The target was a bacterial DUF3000 family protein.

Target sequence: MVNAVGINDFPAAAAALRSFTPRIEIQIEETPAPAKLATHALALSAECIVDDEELASGRFVLLYEPEGHETWNGNFRCVTFIRAQMELQMGVDPLLPEVGWSWFEDALNGLEVTATSGTVTQATSASFGQLEERGSDCEIEIRASWTAIISAKDPNEIAAHFAAWCALLAQCAGLAPITLADGVASIARNRS

Starting binder sequence: MEEEELLKTYLETKGEASRQFFRAFVKFRKESSDDHLKYDGRDFKSIEDFAKWYFKENGLKKR

Here is the predicted structure of the unmutated complex.
Amino acid sequence: MVNAVGINDFPAAAAALRSFTPRIEIQIEETPAPAKLATHALALSAECIVDDEELASGRFVLLYEPEGHETWNGNFRCVTFIRAQMELQMGVDPLLPEVGWSWFEDALNGLEVTATSGTVTQATSASFGQLEERGSDCEIEIRASWTAIISAKDPNEIAAHFAAWCALLAQCAGLAPITLADGVASIARNRS
Amino acid sequence: MEEEELLKTYLETKGEASRQFFRAFVKFRKESSDDHLKYDGRDFKSIEDFAKWYFKENGLKKR
Repeated sequence: MVNAVGINDFPAAAAALRSFTPRIEIQIEETPAPAKLATHALALSAECIVDDEELASGRFVLLYEPEGHETWNGNFRCVTFIRAQMELQMGVDPLLPEVGWSWFEDALNGLEVTATSGTVTQATSASFGQLEERGSDCEIEIRASWTAIISAKDPNEIAAHFAAWCALLAQCAGLAPITLADGVASIARNRS
Repeated sequence: MEEEELLKTYLETKGEASRQFFRAFVKFRKESSDDHLKYDGRDFKSIEDFAKWYFKENGLKKR
């Protein structure tokens, strides 16, 4: 299907992403976009840092095809990954992959999406020699992609997808969700 | 204790603090046996009873 003449939603969508301001623990940097995956692309790198320690990082790539893309069932594709540090007991638990995917699904709840797919990877590493005192490290990796259903009238809708992904990044890092009513319940410690 | 039942219970009860609850769930799994479900010295009749108690005790809301 051909879009209406002279309409290209990507510049407005990209501007919405470039102007997005996440919670203070998250730092965003634009990186070179993949030139061959779609007609238009924007790549953003994100790091979640607390007390000078990186707890999680990821990449959010927005792809756009003005004519649509058959495998996307739409015009906008979000291609992402998150990598987060995890304590040993959680990191090696056999339920983690399905649990982690459920965090991703919850983050997108309320957004209009289609063609969602991805993987969750558990990774451990052991250190030896000069690095021996590090011991073992555990990480979860969530690779996910989805088609964002965006109204032509409101490119800011894409910012909601990026905001949801940033919230997922913070949750993967172990941060409490932002709350307006500090101290109402212990839940403020661990919201989403 | 079967992993499928554990996962089902987690997915049905998790809410705003999904990572915190998973941490508790992992600990519950480690401290329990087939005959004796427990968490921090407290006994439970079922995985569902643990999940309900945990949410109430910590003031958490189901999604």

All structures and outcomes here were predicted computationally, and none has been tested by experiment.

## Variant 1: positions 17 and 29

The substitutions evaluated were p.Ala17His/p.Arg29Ala, and the result was predicted to bind about as tightly as the parent, the starting design. In a binder loop, His17 reached target Pro177, where alanine had made no steady contact. On helix 2, Ala29 gave up the salt bridge to target Asp93, while binder Arg63 stopped packing against target Asp106. Either the bridge was dispensable or the new contact offset its loss. The parent was kept.

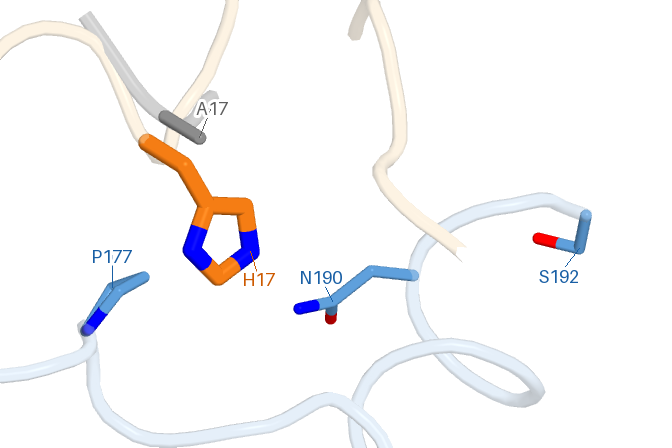
The p.Ala17His site, with the old side chain gray, the new one orange, and target Pro177, Asn190 and Ser192 blue. In every panel, a dashed line is a polar contact in that particular model; the discussion ignores those that don't recur across predictions.

## Variant 2: positions 16, 17 and 19

Following p.Glu16Ala/p.Ala17Tyr/p.Arg19Phe, the target was predicted to be bound about as well as by the parent. On helix 2, Arg19 had formed a salt bridge with target Glu87 and hydrogen bonds to the backbone of Gln85 and Cys172. Phe19 lost these but still lay against target Met86, Met90, Trp103 and Cys172, adding Gln171 and Gly174. Tyr17 met target Ala176 and Pro177, binder Gln20 gained a hydrogen bond to the target's Gly174 backbone, and position 16 stayed marginal. Aromatic packing may have compensated for the lost polar bonds. Nothing was carried forward.

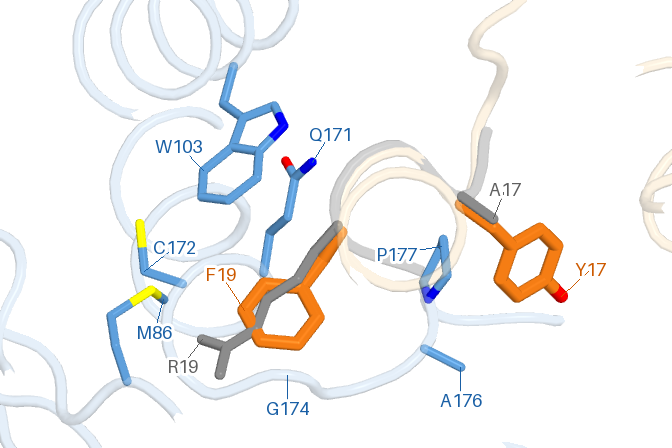
The p.Arg19Phe/p.Ala17Tyr sites with target Met86, Trp103, Ala176 and Pro177.

## Variant 3: positions 10, 17 and 61

The p.Tyr10Glu/p.Ala17Ser/p.Lys61Ser variant bound far worse than the parent, by prediction, and was dropped. It could not be placed reliably on the target. Of the replaced residues, only Tyr10 on helix 1 had made steady contacts, covering target Val99 and hydrogen bonding to Trp103. A carboxylate beside that nonpolar surface was the likeliest cause.

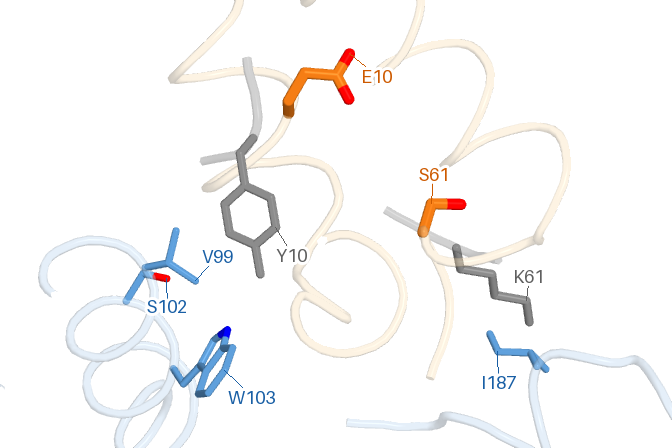
The p.Tyr10Glu/p.Lys61Ser sites overlaid on the parent's pose, with target Val99, Ser102 and Trp103.

## Variant 4: positions 11, 26 and 63

In predicted binding, p.Leu11Val/p.Val26Ala/p.Arg63Tyr greatly underperformed the parent, which stayed. No dependable arrangement emerged. Binder Val26 had rested on target Gln89, Met90 and Asp93, terminal Arg63 had paired with target Asp106, and Leu11 had only grazed target Ser102. Both the smaller side chain at 26 and the lost charge at 63 could have mattered.

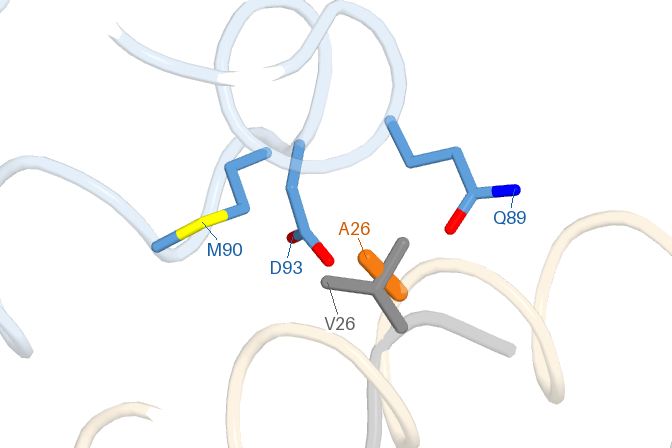
The p.Val26Ala site with target Gln89, Met90 and Asp93.

## Variant 5: positions 20, 23 and 29

Next came p.Gln20His/p.Arg23Lys/p.Arg29Asp, predicted to be a far looser binder than the parent and discarded. Its position on the target was uncertain. Along helix 2, Gln20 had been peripheral, but Arg23 and Arg29 had formed salt bridges with target Glu87 and Asp93, respectively. Since alanine had been tolerated at 29, repulsion from the new aspartate, or a poorer fit of Lys23, seemed likelier than loss of the Asp93 bridge alone.

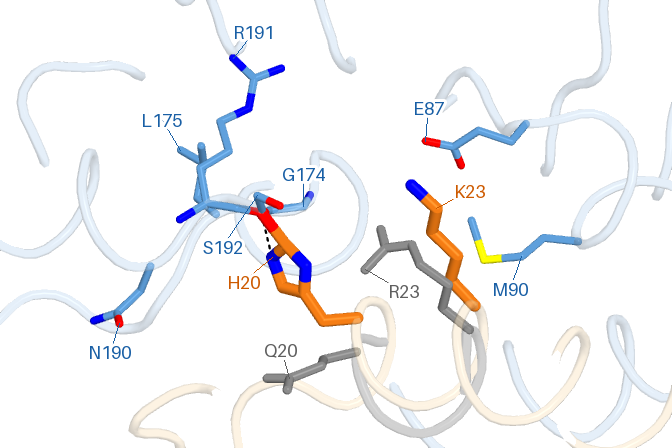
The p.Arg23Lys/p.Gln20His sites with target Glu87, Met90 and Asn190.

## Variant 6: positions 19, 22 and 29

Following p.Arg19His/p.Phe22Tyr/p.Arg29Phe, the target was expected to be bound far worse than by the parent, which was retained. Binder Phe22 had sat among target Met90, Asp93, Leu95, Leu96, Val99 and Trp103. The variant altered that central ring and removed two salt-bridging arginines at once, and without a trustworthy complex the effects could not be separated.

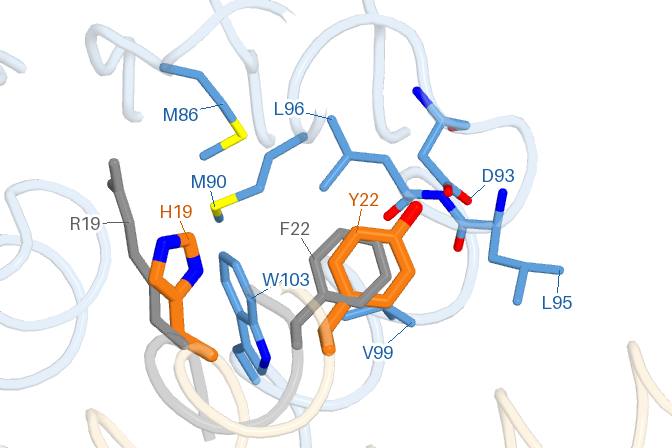
The p.Arg19His/p.Phe22Tyr sites overlaid on the parent's pose, with target Met86, Met90, Asp93 and Trp103.

## Variant 7: positions 11 and 63

The p.Leu11His/p.Arg63His variant bound worse than the parent, as modelled, and was not adopted. His11 brushed target Ser102 much as leucine had, whereas His63 lost both the packing and the salt bridge with target Asp106. That pointed to position 63, histidine being shorter than arginine and mostly uncharged.

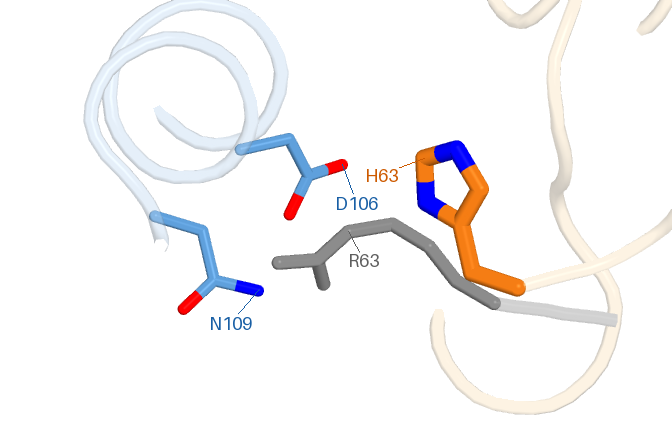
The p.Arg63His site with target Asp106 and Asn109.

## Variant 8: positions 18 and 20

The p.Ser18Gly/p.Gln20Asp variant's computed binding roughly paralleled that of the parent, which stayed. Early in helix 2, Gly18 only skimmed target Trp103, where serine had packed, and Asp20 made no lasting contact. Binder Phe22 and Arg63 lost packing with target Trp103 and Asp106, respectively, while binder Lys30 gained a hydrogen bond to target Gln89. Neither replaced side chain appeared essential.

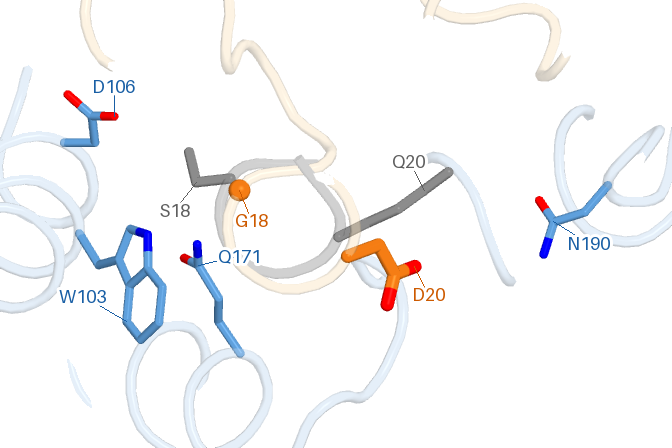
The p.Ser18Gly/p.Gln20Asp sites with target Trp103, Gln171 and Asn190.

## Variant 9: positions 19, 22 and 30

The combination evaluated was p.Arg19Tyr/p.Phe22Tyr/p.Lys30Leu, and it was predicted to bind more tightly than the parent. Tyr19 gave up arginine's polar bonds and lay against target Met86, Met90, Trp103, Gln171 and Gly174. Tyr22 left target Leu95 but hydrogen bonded to Asp93, and Leu30 settled against target Gln89, where lysine had had no steady partner. Binder Gln20 gained a hydrogen bond to the target's Gly174 backbone, and binder Ser18 lost its packing with target Trp103. Better packing along helix 2 was a plausible explanation, though no substitution was isolated. This variant became the parent.

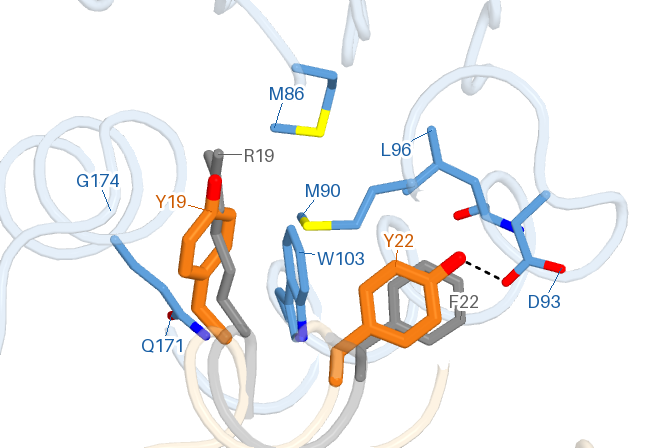
The p.Arg19Tyr/p.Phe22Tyr sites with target Met86, Met90, Asp93 and Trp103.

## Variant 10: positions 10 and 22

Following p.Tyr10Met/p.Tyr22His, the target was predicted to be bound far worse than by the new parent, and the variant was dropped. No reliable binding mode was found. Both tyrosines had contacted target Val99 and Trp103, so a flexible methionine and a smaller, polar ring may have covered that patch poorly.

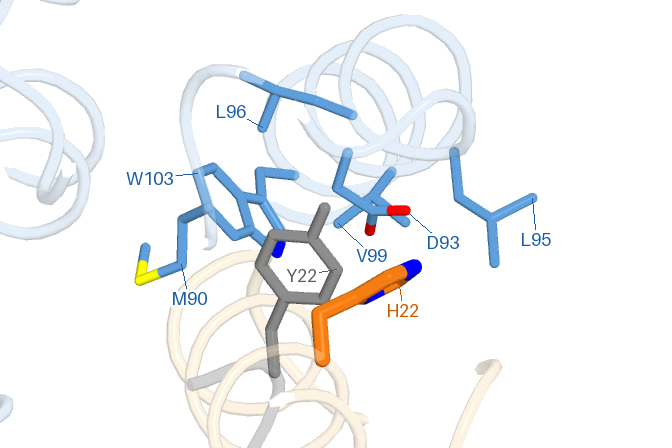
The p.Tyr22His site overlaid on the parent's pose, with target Asp93, Leu96, Val99 and Trp103.

## Variant 11: positions 10, 11 and 14

The p.Tyr10Phe/p.Leu11Lys/p.Lys14Asp variant bound far worse than the parent in the prediction and was set aside. Phe10 lay against target Val99 and Trp103 but lacked the hydroxyl for the hydrogen bond. In the loop, Asp14 lost the salt bridge to target Asp106 and may have been repelled by it. Lys11 made no steady contact, and binder Glu3 left target Pro94. Either lost polar bond could have contributed.

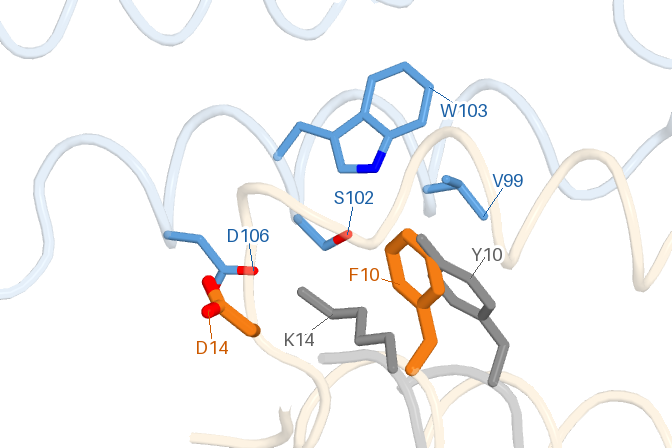
The p.Tyr10Phe/p.Lys14Asp sites with target Val99, Trp103 and Asp106.

## Variant 12: positions 11, 16 and 29

In modelled binding, p.Leu11His/p.Glu16Asp/p.Arg29Trp fell far short of the parent, which was kept. The complex was too uncertain to interpret. In the parent, Leu11 had been marginal, Glu16 had leaned on target Leu180, and Arg29 had paired with target Asp93 while contacting Leu95. A bulky tryptophan may have fitted badly there, although the other substitutions could not be excluded.

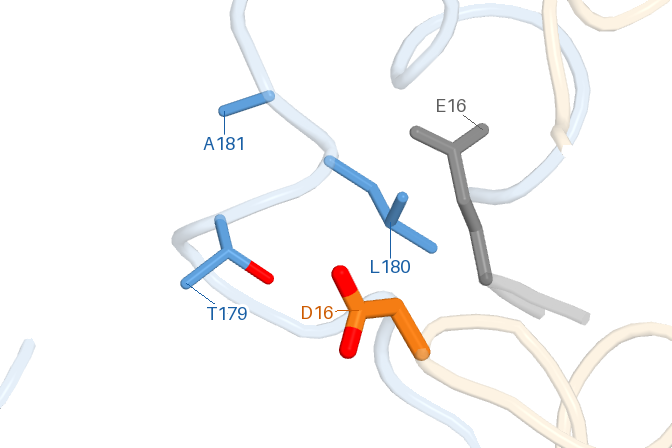
The p.Glu16Asp site with target Thr179, Leu180 and Ala181.

## Variant 13: positions 7 and 19

The pair evaluated was p.Leu7Tyr/p.Tyr19Glu, predicted to be a far looser binder than the parent and discarded. It had no convincing placement. Glu19 would have put a negative charge against target Met86, Met90 and Trp103, probably at a high desolvation cost. Tyr7 might also have crowded target Glu98, where the helix 1 leucine had rested.

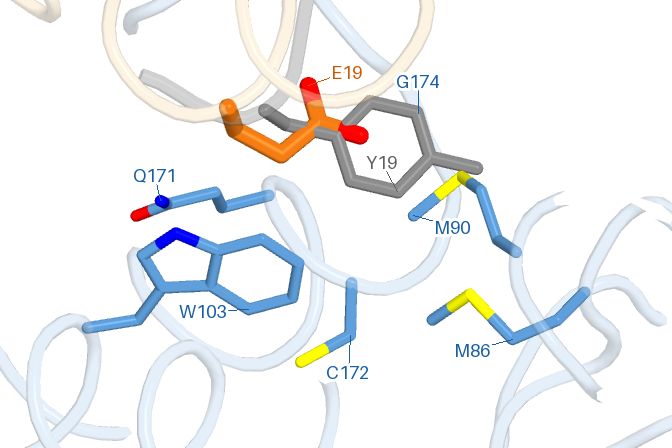
The p.Tyr19Glu site with target Met86, Met90 and Trp103.

## Variant 14: positions 16, 19 and 45

Following p.Glu16Arg/p.Tyr19Lys/p.Lys45Glu, the target was expected to be bound far worse than by the parent, which stayed. Arg16 exchanged target Leu180 for a salt bridge with Asp106. Lys19 kept most of tyrosine's neighbours and hydrogen bonded to the target backbone at Gln85 and Cys172, but left Gln171. Binder Gln20 lost its hydrogen bond, and loop position 45 still made no steady contact. The contacts did not explain so large a drop.

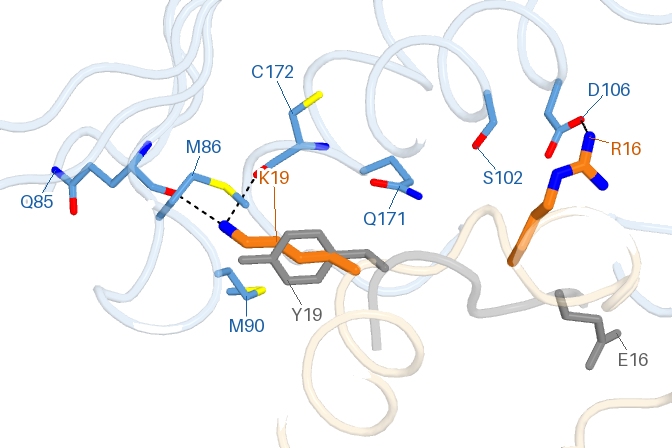
The p.Tyr19Lys/p.Glu16Arg sites with target Gln85, Met90, Asp106 and Cys172.

## Variant 15: positions 3 and 22

The p.Glu3Asp/p.Tyr22Phe variant bound better than the parent, by prediction, and replaced it. The restored Phe22 lost target Met90 and the hydrogen bond to Asp93 but regained Leu95. On helix 1, Asp3 kept target Leu95 and released Pro94, while binder Leu7 gained target Leu95 and binder Arg29 gained target Pro94. Closer packing around Leu95 may have outweighed the hydrogen bond, though neither substitution could be credited alone.

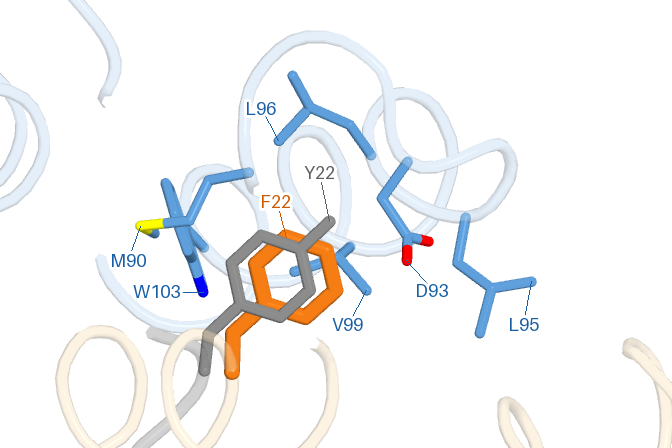
The p.Tyr22Phe site with target Asp93, Leu95, Leu96 and Val99.

## Variant 16: positions 10 and 22

In predicted binding, p.Tyr10Gln/p.Phe22Tyr greatly underperformed the parent and was not kept. No credible complex formed in the model. Tyr22 had been accommodated in variant 9, so suspicion fell mainly on Gln10, which could hydrogen bond but offered no ring to cover target Val99.

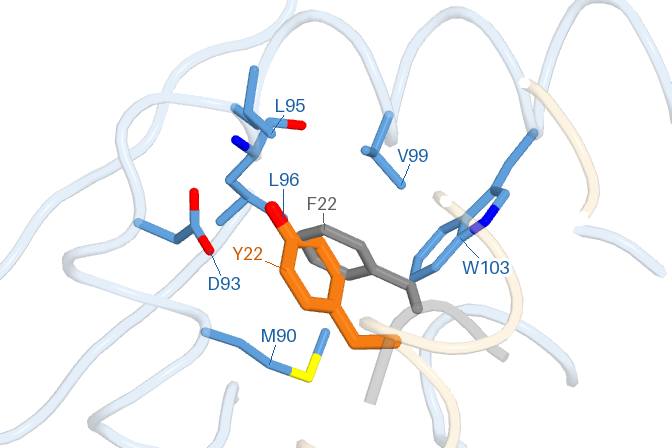
The p.Phe22Tyr site with target Asp93, Leu95, Val99 and Trp103.

## The resulting design

Variant 15 was the best overall and was predicted to bind far better than the starting design, with a confidently modelled interface. Its net substitutions were p.Glu3Asp/p.Arg19Tyr/p.Lys30Leu.

Final binder sequence: MEDEELLKTYLETKGEASYQFFRAFVKFRLESSDDHLKYDGRDFKSIEDFAKWYFKENGLKKR

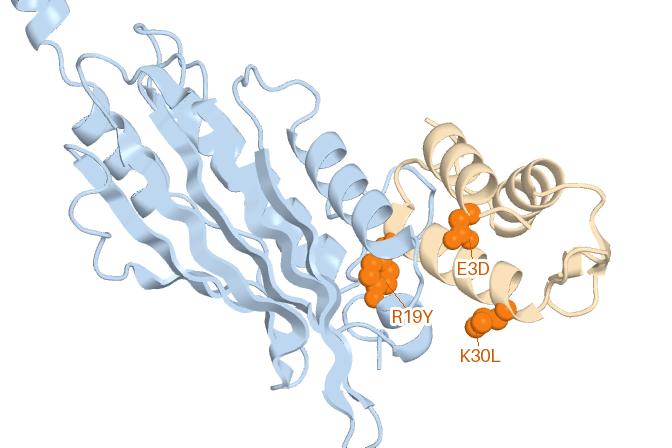
The final complex, with the target pale blue, the binder pale orange and the side chains that differ from the start as orange spheres.

The predictions favored three binder aromatics over the target's nonpolar patch: Tyr10 on Val99 with a hydrogen bond to Trp103, Tyr19 against Met86, Met90 and Trp103, and Phe22 among Leu95, Leu96, Val99 and Trp103. Around them, binder Asp3, Leu6 and Leu7 enclosed target Leu95, and aliphatic Val26 and Leu30 covered target Gln89. Positive side chains suited the acidic rim, with binder Lys14, Arg23 and Arg29 meeting target Asp106, Glu87 and Asp93, respectively.

Because substitutions always came in groups, what to avoid remained an inference. The predictions disfavored variants that replaced binder Tyr10, put histidine, glutamate or lysine at 19 or histidine at 22, shrank Val26, reversed the charge at 14 or 29, placed a large aromatic at 29, or removed Arg63.